# Side-chain swaps in a minibinder against a Microbacteriaceae C2H2-type domain-containing protein

Target, a C2H2-type domain-containing protein from Microbacteriaceae: MADPLADFLSGDPQRIWQASWDIIGTRDKNVLEHLRPALPAIERATANIELGGMIFSNRDALVHALDKVQNYRAWKCWCDDYRRLLAFDPTREEERGHVRMLTQDRSGWPVTYECECTICGREFHVDEGEHHARWWQWTPR

Starting binder: GIVLNEEERRIAEELLKAAKEKGIKKITVNQAEQVVTAFGYLPSKERKELAQKILSYVEEITQ

Co-folded model of the target and the binder:
């Protein structure tokens, strides 16, 4: 991740959007801690920029990213984020080492997964759907 | 030509659909990135690599 603060302050809709998704996906606590005191400046720099969006409103990604920065706490497991958004593909999360796949049922619709956080051991049931985008609803067990 | 798996074809279809709905004549890699992210590709390198592959495929089939 390059310099997300510079991207958020850039006035460039694409850089702001890219930084937003990088923050949504990050597990770098130092990045989140660095950004937190800059939140008022980021909010001012982005308030009047038309962000657009091909599928989703790109401002929604910004809002989620800034919410993550504001609400980050060192004692919370990263897997708490899974229930906040529909964006986390359990297959990609397994490839990144964040979860361990327990089962995967692709024989019917919807596709479902059972997986376990590799940090804290919390188990999740995940439903996969698609409506203009692919989405994953994570439910803790 | 560029060969896409099933998932990549679905992403390409959604990119074309979104571009048509918005009146976009020439799709940019940035626009492709936005669609790819809607399919769960969050890391910046992975997102950019896939977006370029999808865009190249779409450009090939719409020539």
């Amino acid at each position: 991740m390059a310099d997300p603060l510079a991207d958020f302050l850039s006035g460039d809709p694409q850089r702001i959007w890219q930084a937003s998704w990088d923050i949504i996906g990050t597990r770098d606590k130092n990045v989140l801690e660095h950004l937190r005191p800059a939140l008022p400046a980021i909010e001012r720099a982005t308030a009047n920029i038309e962000l657009g969006g091909m599928i989703f409103s790109n401002r929604d990604a910004l809002v989620h990213a800034l919410d993550k920065v504001q609400n980050y706490r060192a004692w919370k497991c990263w897997c708490d984020d899974y229930r906040r958004l529909l964006a986390f593909d359990p297959t990609r999360e397994e490839e990144r080492g964040h979860v361990r796949m327990l089962t995967q049922d692709r024989s019917g619709w919807p596709v479902t997964y059972e997986c376990e956080c590799t940090i804290c051991g919390r188990e999740f049931h995940v439903d996969e759907g698609e409506h203009h985008a692919r989405w994953w609803q994570w439910t803790p067990r | 030509g560029i060969v896409l798996n099933e998932e990549e074809r679905r992403i390409a279809e959604e990119l074309l659909k979104a571009a048509k709905e918005k009146g976009i004549k020439k799709i940019t890699v940035n626009q492709a990135e936005q669609v790819v992210t809607a399919f769960g590709y969050l890391p910046s390198k992975e997102r950019k690599e896939l977006a370029q592959k999808i865009l190249s495929y779409v450009e090939e089939i719409t020539q």

All structures and effects on binding described here are computed predictions, not measurements.

## 1. Thr37→Ser/Leu42→Ser

Against the starting binder, which is the initial working design, Thr37→Ser/Leu42→Ser is predicted to be weaker. Thr37, in the binder's second helix, lies against target Trp17 and Trp21, whereas serine reaches only Trp17. Leu42, in the following loop, rests on target Trp21 and Phe88, and serine reaches neither. Both swaps remove nonpolar bulk from an aromatic surface, which probably accounts for the loss.

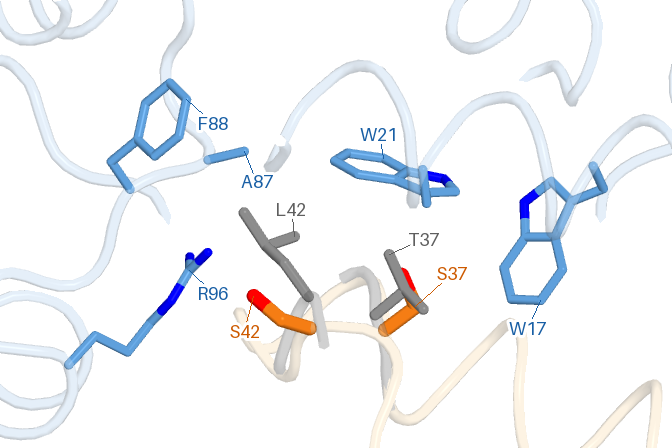
Leu42→Ser and Thr37→Ser near target Trp17, Trp21 and Phe88, with old side chains in gray, new ones in orange and target residues in blue. Each close-up shows one of several predicted models, with close polar atoms joined by dashes; the text goes by what most predictions agree on, which may be fewer bonds.

## 2. Glu33→Val/Arg47→Phe

In the Glu33→Val/Arg47→Phe variant, the modelled interaction with the target is weakened. Valine keeps the contact of binder Glu33 with target Trp17 but cannot reproduce its hydrogen bond to Gln18. Arg47, in the binder's third helix, lies on target Trp17 and forms a salt bridge with Asp22; phenylalanine gives up both and meets target Arg92 instead. Either lost polar interaction could contribute.

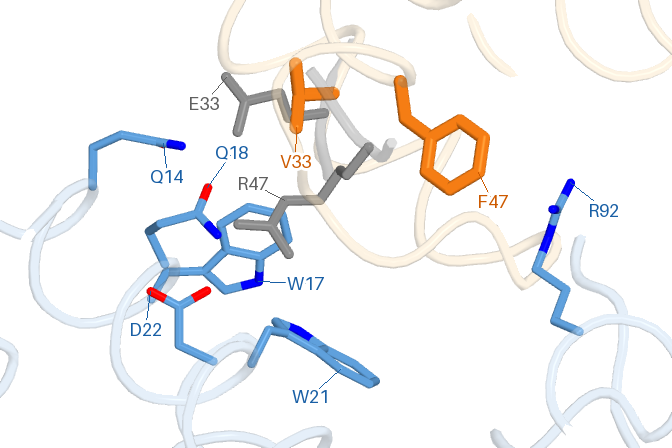
Arg47→Phe and Glu33→Val with target Trp17, Gln18, Asp22 and Arg92.

## 3. Asn30→Gln/Thr37→Val

Swapping Asn30→Gln/Thr37→Val leaves the binder's predicted hold neither tighter nor looser. Glutamine touches target Gln14 as asparagine does, and valine stays against target Trp17 and Trp21. Valine has the branched shape of threonine without its hydroxyl, so shape seems to matter more than polarity here. The working design is unchanged.

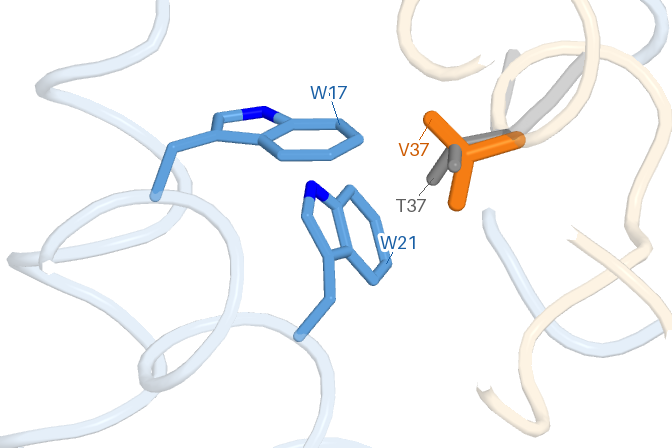
Thr37→Val beside target Trp17 and Trp21.

## 4. Leu42→Phe/Arg47→Glu

The Leu42→Phe/Arg47→Glu variant is predicted to lose much of its affinity. It has no reliable bound pose, so any explanation rests on the old contacts. Glutamate would put a negative charge where the binder's arginine pairs with target Asp22, and a rigid ring may not fit leucine's place against target Trp21 and Phe88.

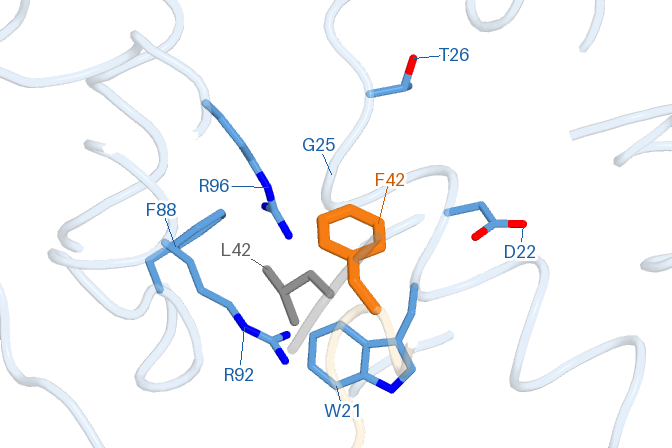
Leu42→Phe with target Trp21, Asp22, Phe88 and Arg92.

## 5. Gly40→Asp/Arg47→Gln

Compared with the working design, Gly40→Asp/Arg47→Gln is computed to be weaker. Gly40, in the binder's loop, only skims the target. Aspartate there gains a salt bridge to target Arg92 but sits near the like-charged Asp89, and binder Tyr41 loses its hydrogen bond to Arg92. Gln47 lacks arginine's bridge to target Asp22 and hardly reaches Trp17. The new charge pair appears not to repay these costs.

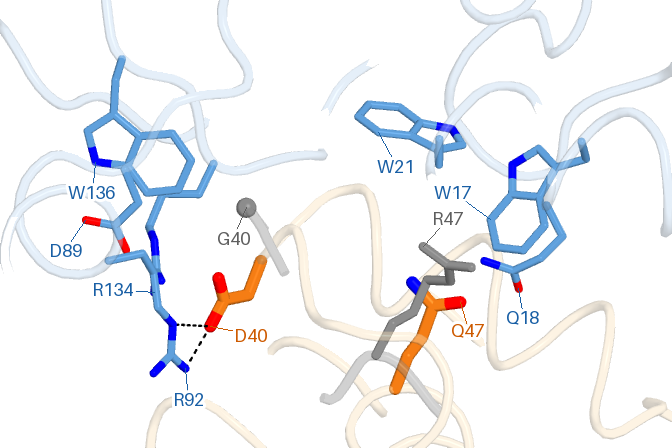
Gly40→Asp and Arg47→Gln with target Trp17, Gln18, Asp89 and Arg92.

## 6. Leu15→Ile/Leu42→Lys

In the Leu15→Ile/Leu42→Lys variant, the predicted interaction is greatly weakened, and the binder cannot be placed with confidence. Leu15, in its first helix, only grazes target Met54. Lysine at binder position 42 would bring a charge to target Trp21 and Phe88, near the positive Arg96. That is the likelier problem, although isoleucine could also disturb the helix.

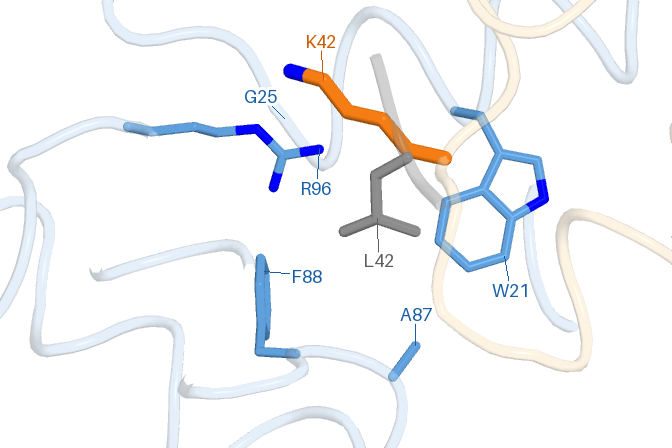
Leu42→Lys with target Trp21, Phe88 and Arg96.

## 7. Ile24→Thr/Gln34→Leu

With Ile24→Thr/Gln34→Leu, the computed hold on the target is far looser, and no dependable pose emerges. In the working design, Gln34 lies between target Trp17 and Met54 and hydrogen-bonds to Gln14, Asn58 and the Met54 backbone. Leucine's side chain can make none of these bonds. Threonine also offers less nonpolar surface where Ile24, in the binder's first loop, covers target Met54.

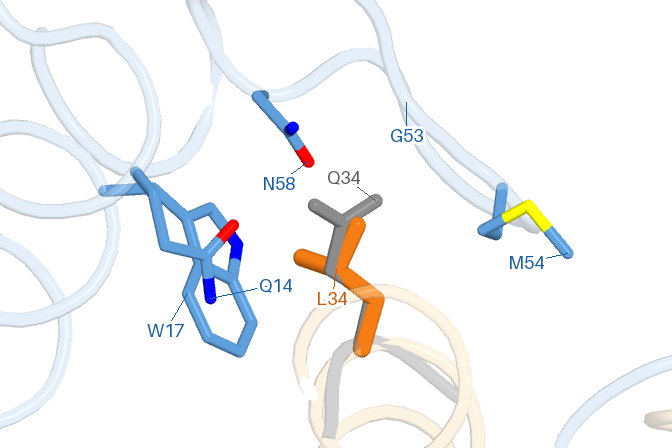
Gln34→Leu laid onto the earlier design's pose, with target Gln14, Trp17, Met54 and Asn58.

## 8. Gly40→Pro/Tyr41→Gln

The Gly40→Pro/Tyr41→Gln variant suffers a large loss of predicted affinity and has no trustworthy pose. Binder Tyr41 leans on target Arg92 and hydrogen-bonds to it, and glutamine lacks its broad ring. Proline also restricts the backbone where glycine allows the most freedom, so the loop may be unable to keep its shape.

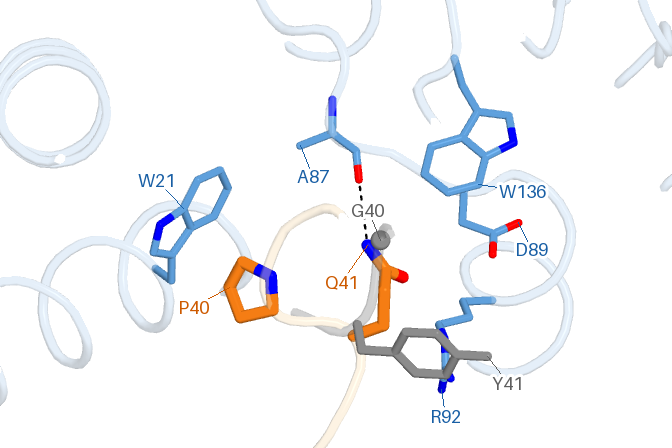
Tyr41→Gln and Gly40→Pro with target Trp21, Ala87, Asp89 and Arg92.

## 9. Ala18→Val/Gln31→Ile

Ala18→Val/Gln31→Ile is predicted to be about equivalent to the working design. Valine, in the binder's first helix, settles on target Ile55, which alanine scarcely reaches, and Ile31 keeps glutamine's contact with target Met54. The pose shifts, however: binder Leu15 and Ala19 join this nonpolar patch, while binder Lys22 leaves target Met54 and the Gly53 backbone. Gains and losses seem to cancel, and neither swap is kept.

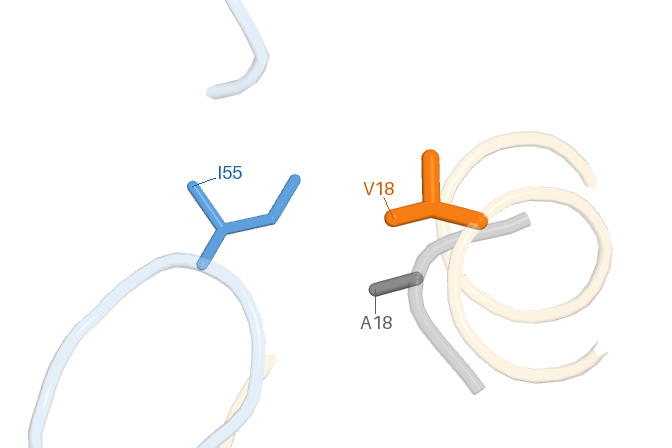
Ala18→Val beside target Ile55, with the old binder laid onto the new pose.

## 10. Glu33→Gln/Lys48→Val

In the Glu33→Gln/Lys48→Val variant, the computed interaction is weakened. Glutamine stays on target Trp17 but loses the hydrogen bond to Gln18. Lys48, in the binder's third helix, brushes the same Gln18, whereas valine has no consistent target contact. The cost may come from this reduced polar contact or from valine's poorer suitability for a helix.

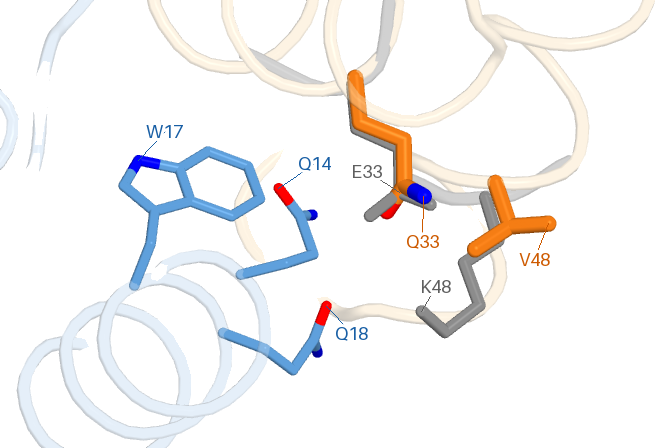
Glu33→Gln and Lys48→Val with target Gln14, Trp17 and Gln18.

## 11. Ala19→Met/Phe39→Tyr

Swapping Ala19→Met/Phe39→Tyr loosens the binder's predicted hold. Methionine, like alanine, only just reaches target Met54. Phe39, at the end of the binder's second helix, rests on target Ala133 and Arg134; tyrosine leaves Ala133 and hydrogen-bonds to Glu130. Meanwhile, binder Glu33 and Gln34 lose their bonds to target Gln18 and Gln14, respectively, so the new bond may come at the expense of the helix's seating.

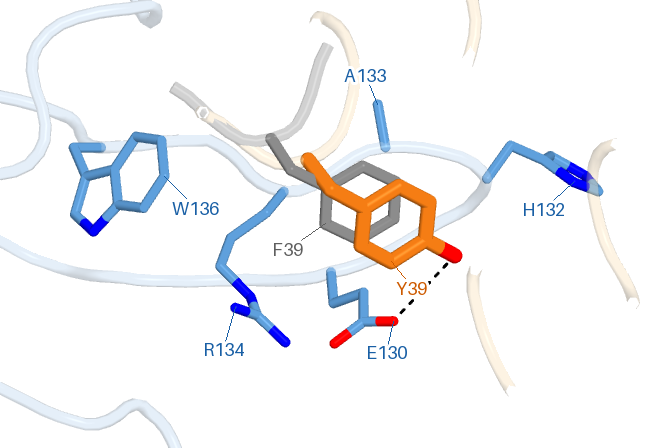
Phe39→Tyr with target Glu130, Ala133 and Arg134.

## 12. Gln34→Leu/Tyr41→Phe

The Gln34→Leu/Tyr41→Phe variant is expected to lose affinity heavily, and its pose is unresolved. Leucine again removes the binder's hydrogen bonds to target Gln14, Asn58 and the Met54 backbone, while phenylalanine lacks the hydroxyl that tyrosine can offer target Arg92. Both Leu34 variants fare similarly, which points toward that position without isolating it.

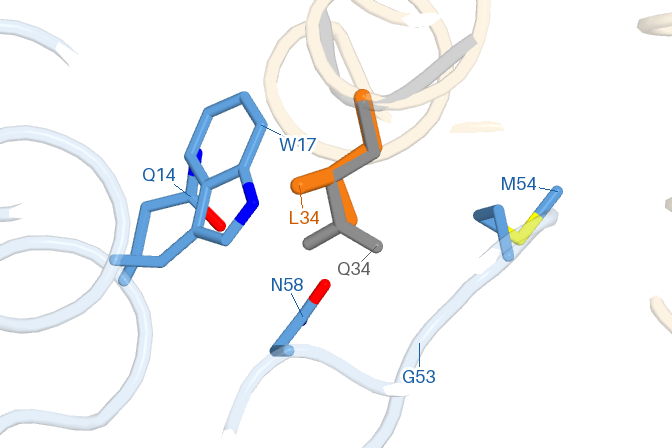
Gln34→Leu laid onto the earlier design's pose, with target Gln14, Trp17, Met54 and Asn58.

## 13. Glu33→Asn/Gln34→Asp

Relative to the working design, Glu33→Asn/Gln34→Asp is predicted to be far weaker. Both side chains remain polar but become shorter. Asn33 touches target Trp17 without bonding to Gln18. Asp34 still meets target Met54 and bonds to Asn58, but loses Trp17, Gln14 and the bond to the Met54 backbone. Polarity alone appears insufficient without the length to reach these partners.

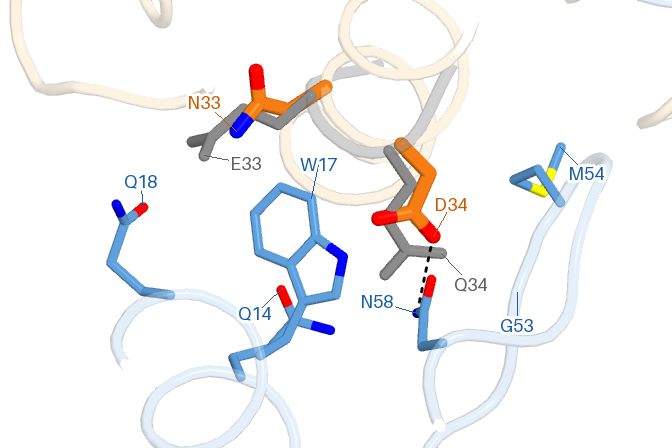
Gln34→Asp and Glu33→Asn with target Gln14, Trp17, Gln18, Met54 and Asn58.

## 14. Gln34→Glu/Thr37→Val

In the Gln34→Glu/Thr37→Val variant, the modelled interaction is strengthened, and this becomes the working design. Glutamate has glutamine's length, staying against target Trp17 and Met54 and bonding to Asn58 and the Met54 backbone, though not to Gln14. Val37 remains on target Trp17 and Trp21, and binder Lys48 gains a hydrogen bond to target Gln18.

A carboxylate may accept the remaining bonds more strongly, and valine may suit the indole rings better. Val37 brings no net gain in variant 3, which hints at a role for Glu34, but neither swap is tested alone.

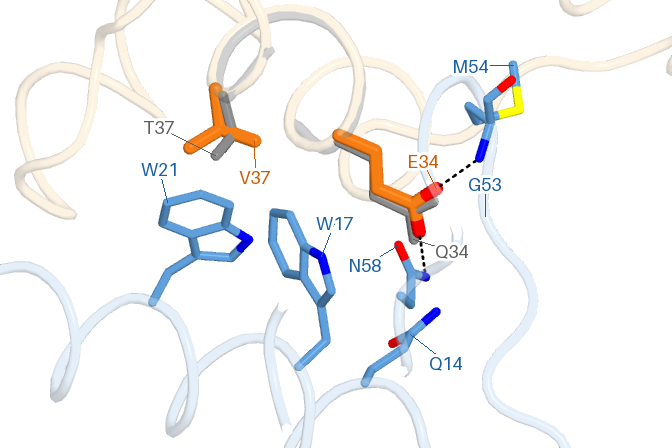
Gln34→Glu and Thr37→Val with target Trp17, Trp21, Met54 and Asn58.

## 15. Ile24→Asp/Lys48→Glu

With Ile24→Asp/Lys48→Glu, the predicted hold is much looser than that of the new working design. Aspartate abandons isoleucine's contact with target Met54, and nearby binder Lys22 loses its bond to the target's Gly53 backbone. Glu48 gives up lysine's hydrogen bond to target Gln18. A short, charged side chain is probably a poor partner for methionine, though either swap could be costly.

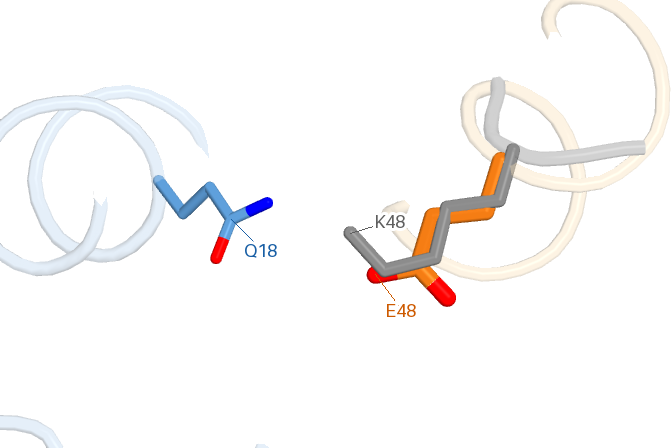
Lys48→Glu beside target Gln18.

## 16. Phe39→Ile/Gln52→Lys

The Phe39→Ile/Gln52→Lys variant makes a large gain in predicted affinity and becomes the working design. Isoleucine leaves phenylalanine's site on target Ala133 and Arg134 and only brushes Arg92 and Trp136. Position 52, in the binder's third helix, has no steady contact with the target before or after.

The new packing appears elsewhere: binder Val35 meets target Met54, Val37 meets Phe56 and Tyr41 meets Trp21, while binder Ala38 leaves target Ile55 and Phe56, and binder Glu14 leaves His132. Removing the ring may let the second helix and its loop settle more favorably, although an indirect effect of Lys52 cannot be excluded.

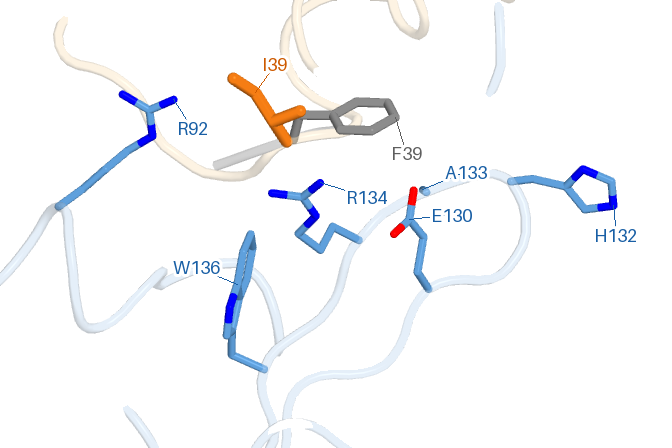
Phe39→Ile with target Arg92, Ala133, Arg134 and Trp136.

## 17. Gln31→Glu/Ile39→Tyr

Set against the working design, Gln31→Glu/Ile39→Tyr is computed to be weaker. Glu31 keeps the contact with target Met54 but brings a charge to it. Tyrosine returns a ring to target Ala133 and Arg134, and the recently gained contacts of binder Val35, Val37 and Tyr41 disappear as the older ones return. This reversal occurs with Lys52 still present, suggesting that position 39 governs how the binder sits.

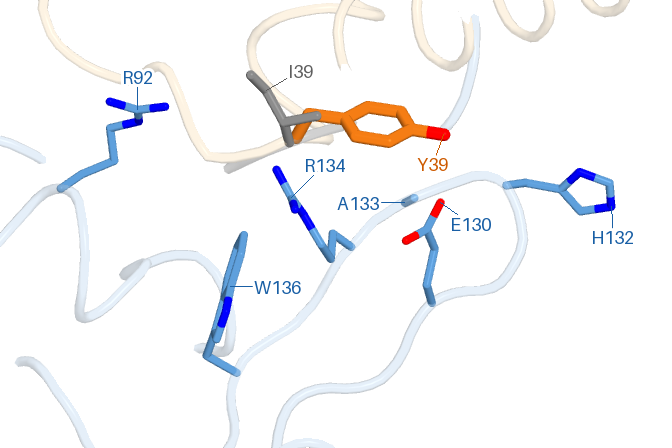
Ile39→Tyr with target Arg92, Ala133, Arg134 and Trp136.

## 18. Ala19→Leu/Asn30→Gln

In the Ala19→Leu/Asn30→Gln variant, the predicted interaction is weakened. Leucine gets no firmer contact with target Met54 than alanine has. In the working design, Asn30 now hydrogen-bonds to target Gln14 and Gln18; the longer glutamine lies against Gln14 and Trp17 but makes neither bond. Those bonds are absent from the starting design, which may explain why Gln30 is tolerated in variant 3.

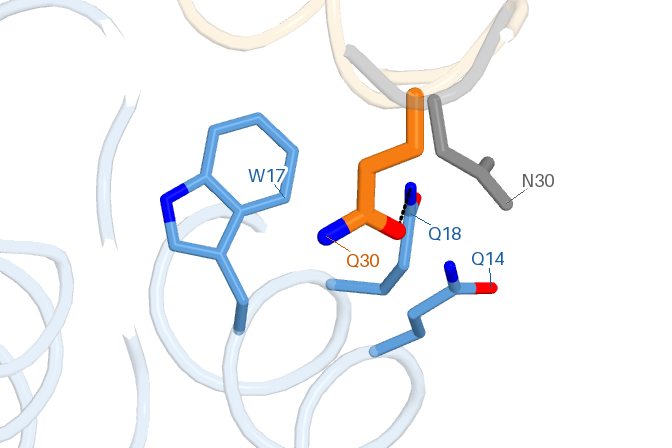
Asn30→Gln with target Gln14, Trp17 and Gln18.

## Final design and what the target favors

The best design is variant 16, which carries Gln34→Glu/Thr37→Val/Phe39→Ile/Gln52→Lys. It has a confidently modelled interface and is predicted to bind far better than the starting binder.

Final binder: GIVLNEEERRIAEELLKAAKEKGIKKITVNQAEEVVVAIGYLPSKERKELAKKILSYVEEITQ

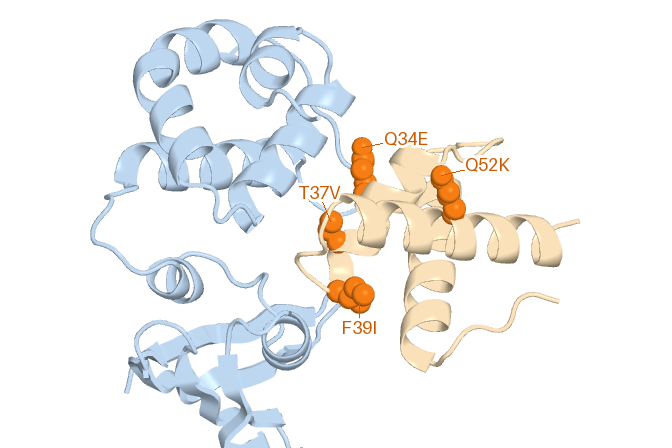
The whole final complex, with the target in pale blue, the binder in pale orange and the side chains that differ from the start as orange spheres.

The predictions favor an interface built around the binder's second helix and the loop after it, though paired swaps leave individual contributions uncertain. Binder position 34 calls for a long polar side chain, best seen with glutamate, that spans target Trp17 and Met54 and bonds to Asn58 and the Met54 backbone. Position 37 suits a compact branched residue such as valine against target Trp17, Trp21 and Phe56. Asn30 supplies hydrogen bonds to target Gln14 and Gln18, and position 39 does better with isoleucine than with an aromatic ring.

Around this core, the predictions favor nonpolar Ile24 on target Met54, and Glu33 and Arg47 on target Trp17. In the binder's loop they favor retaining Gly40, Leu42 and Tyr41, the last of which lies against target Trp21 and Phe88 in the final pose.

The substitutions to avoid, judging from the variants that contain them, are leucine or aspartate at binder position 34, polar residues at 24 or 42, phenylalanine at 42, proline at 40, glutamate at 47 or 48, and extra bulk at 19.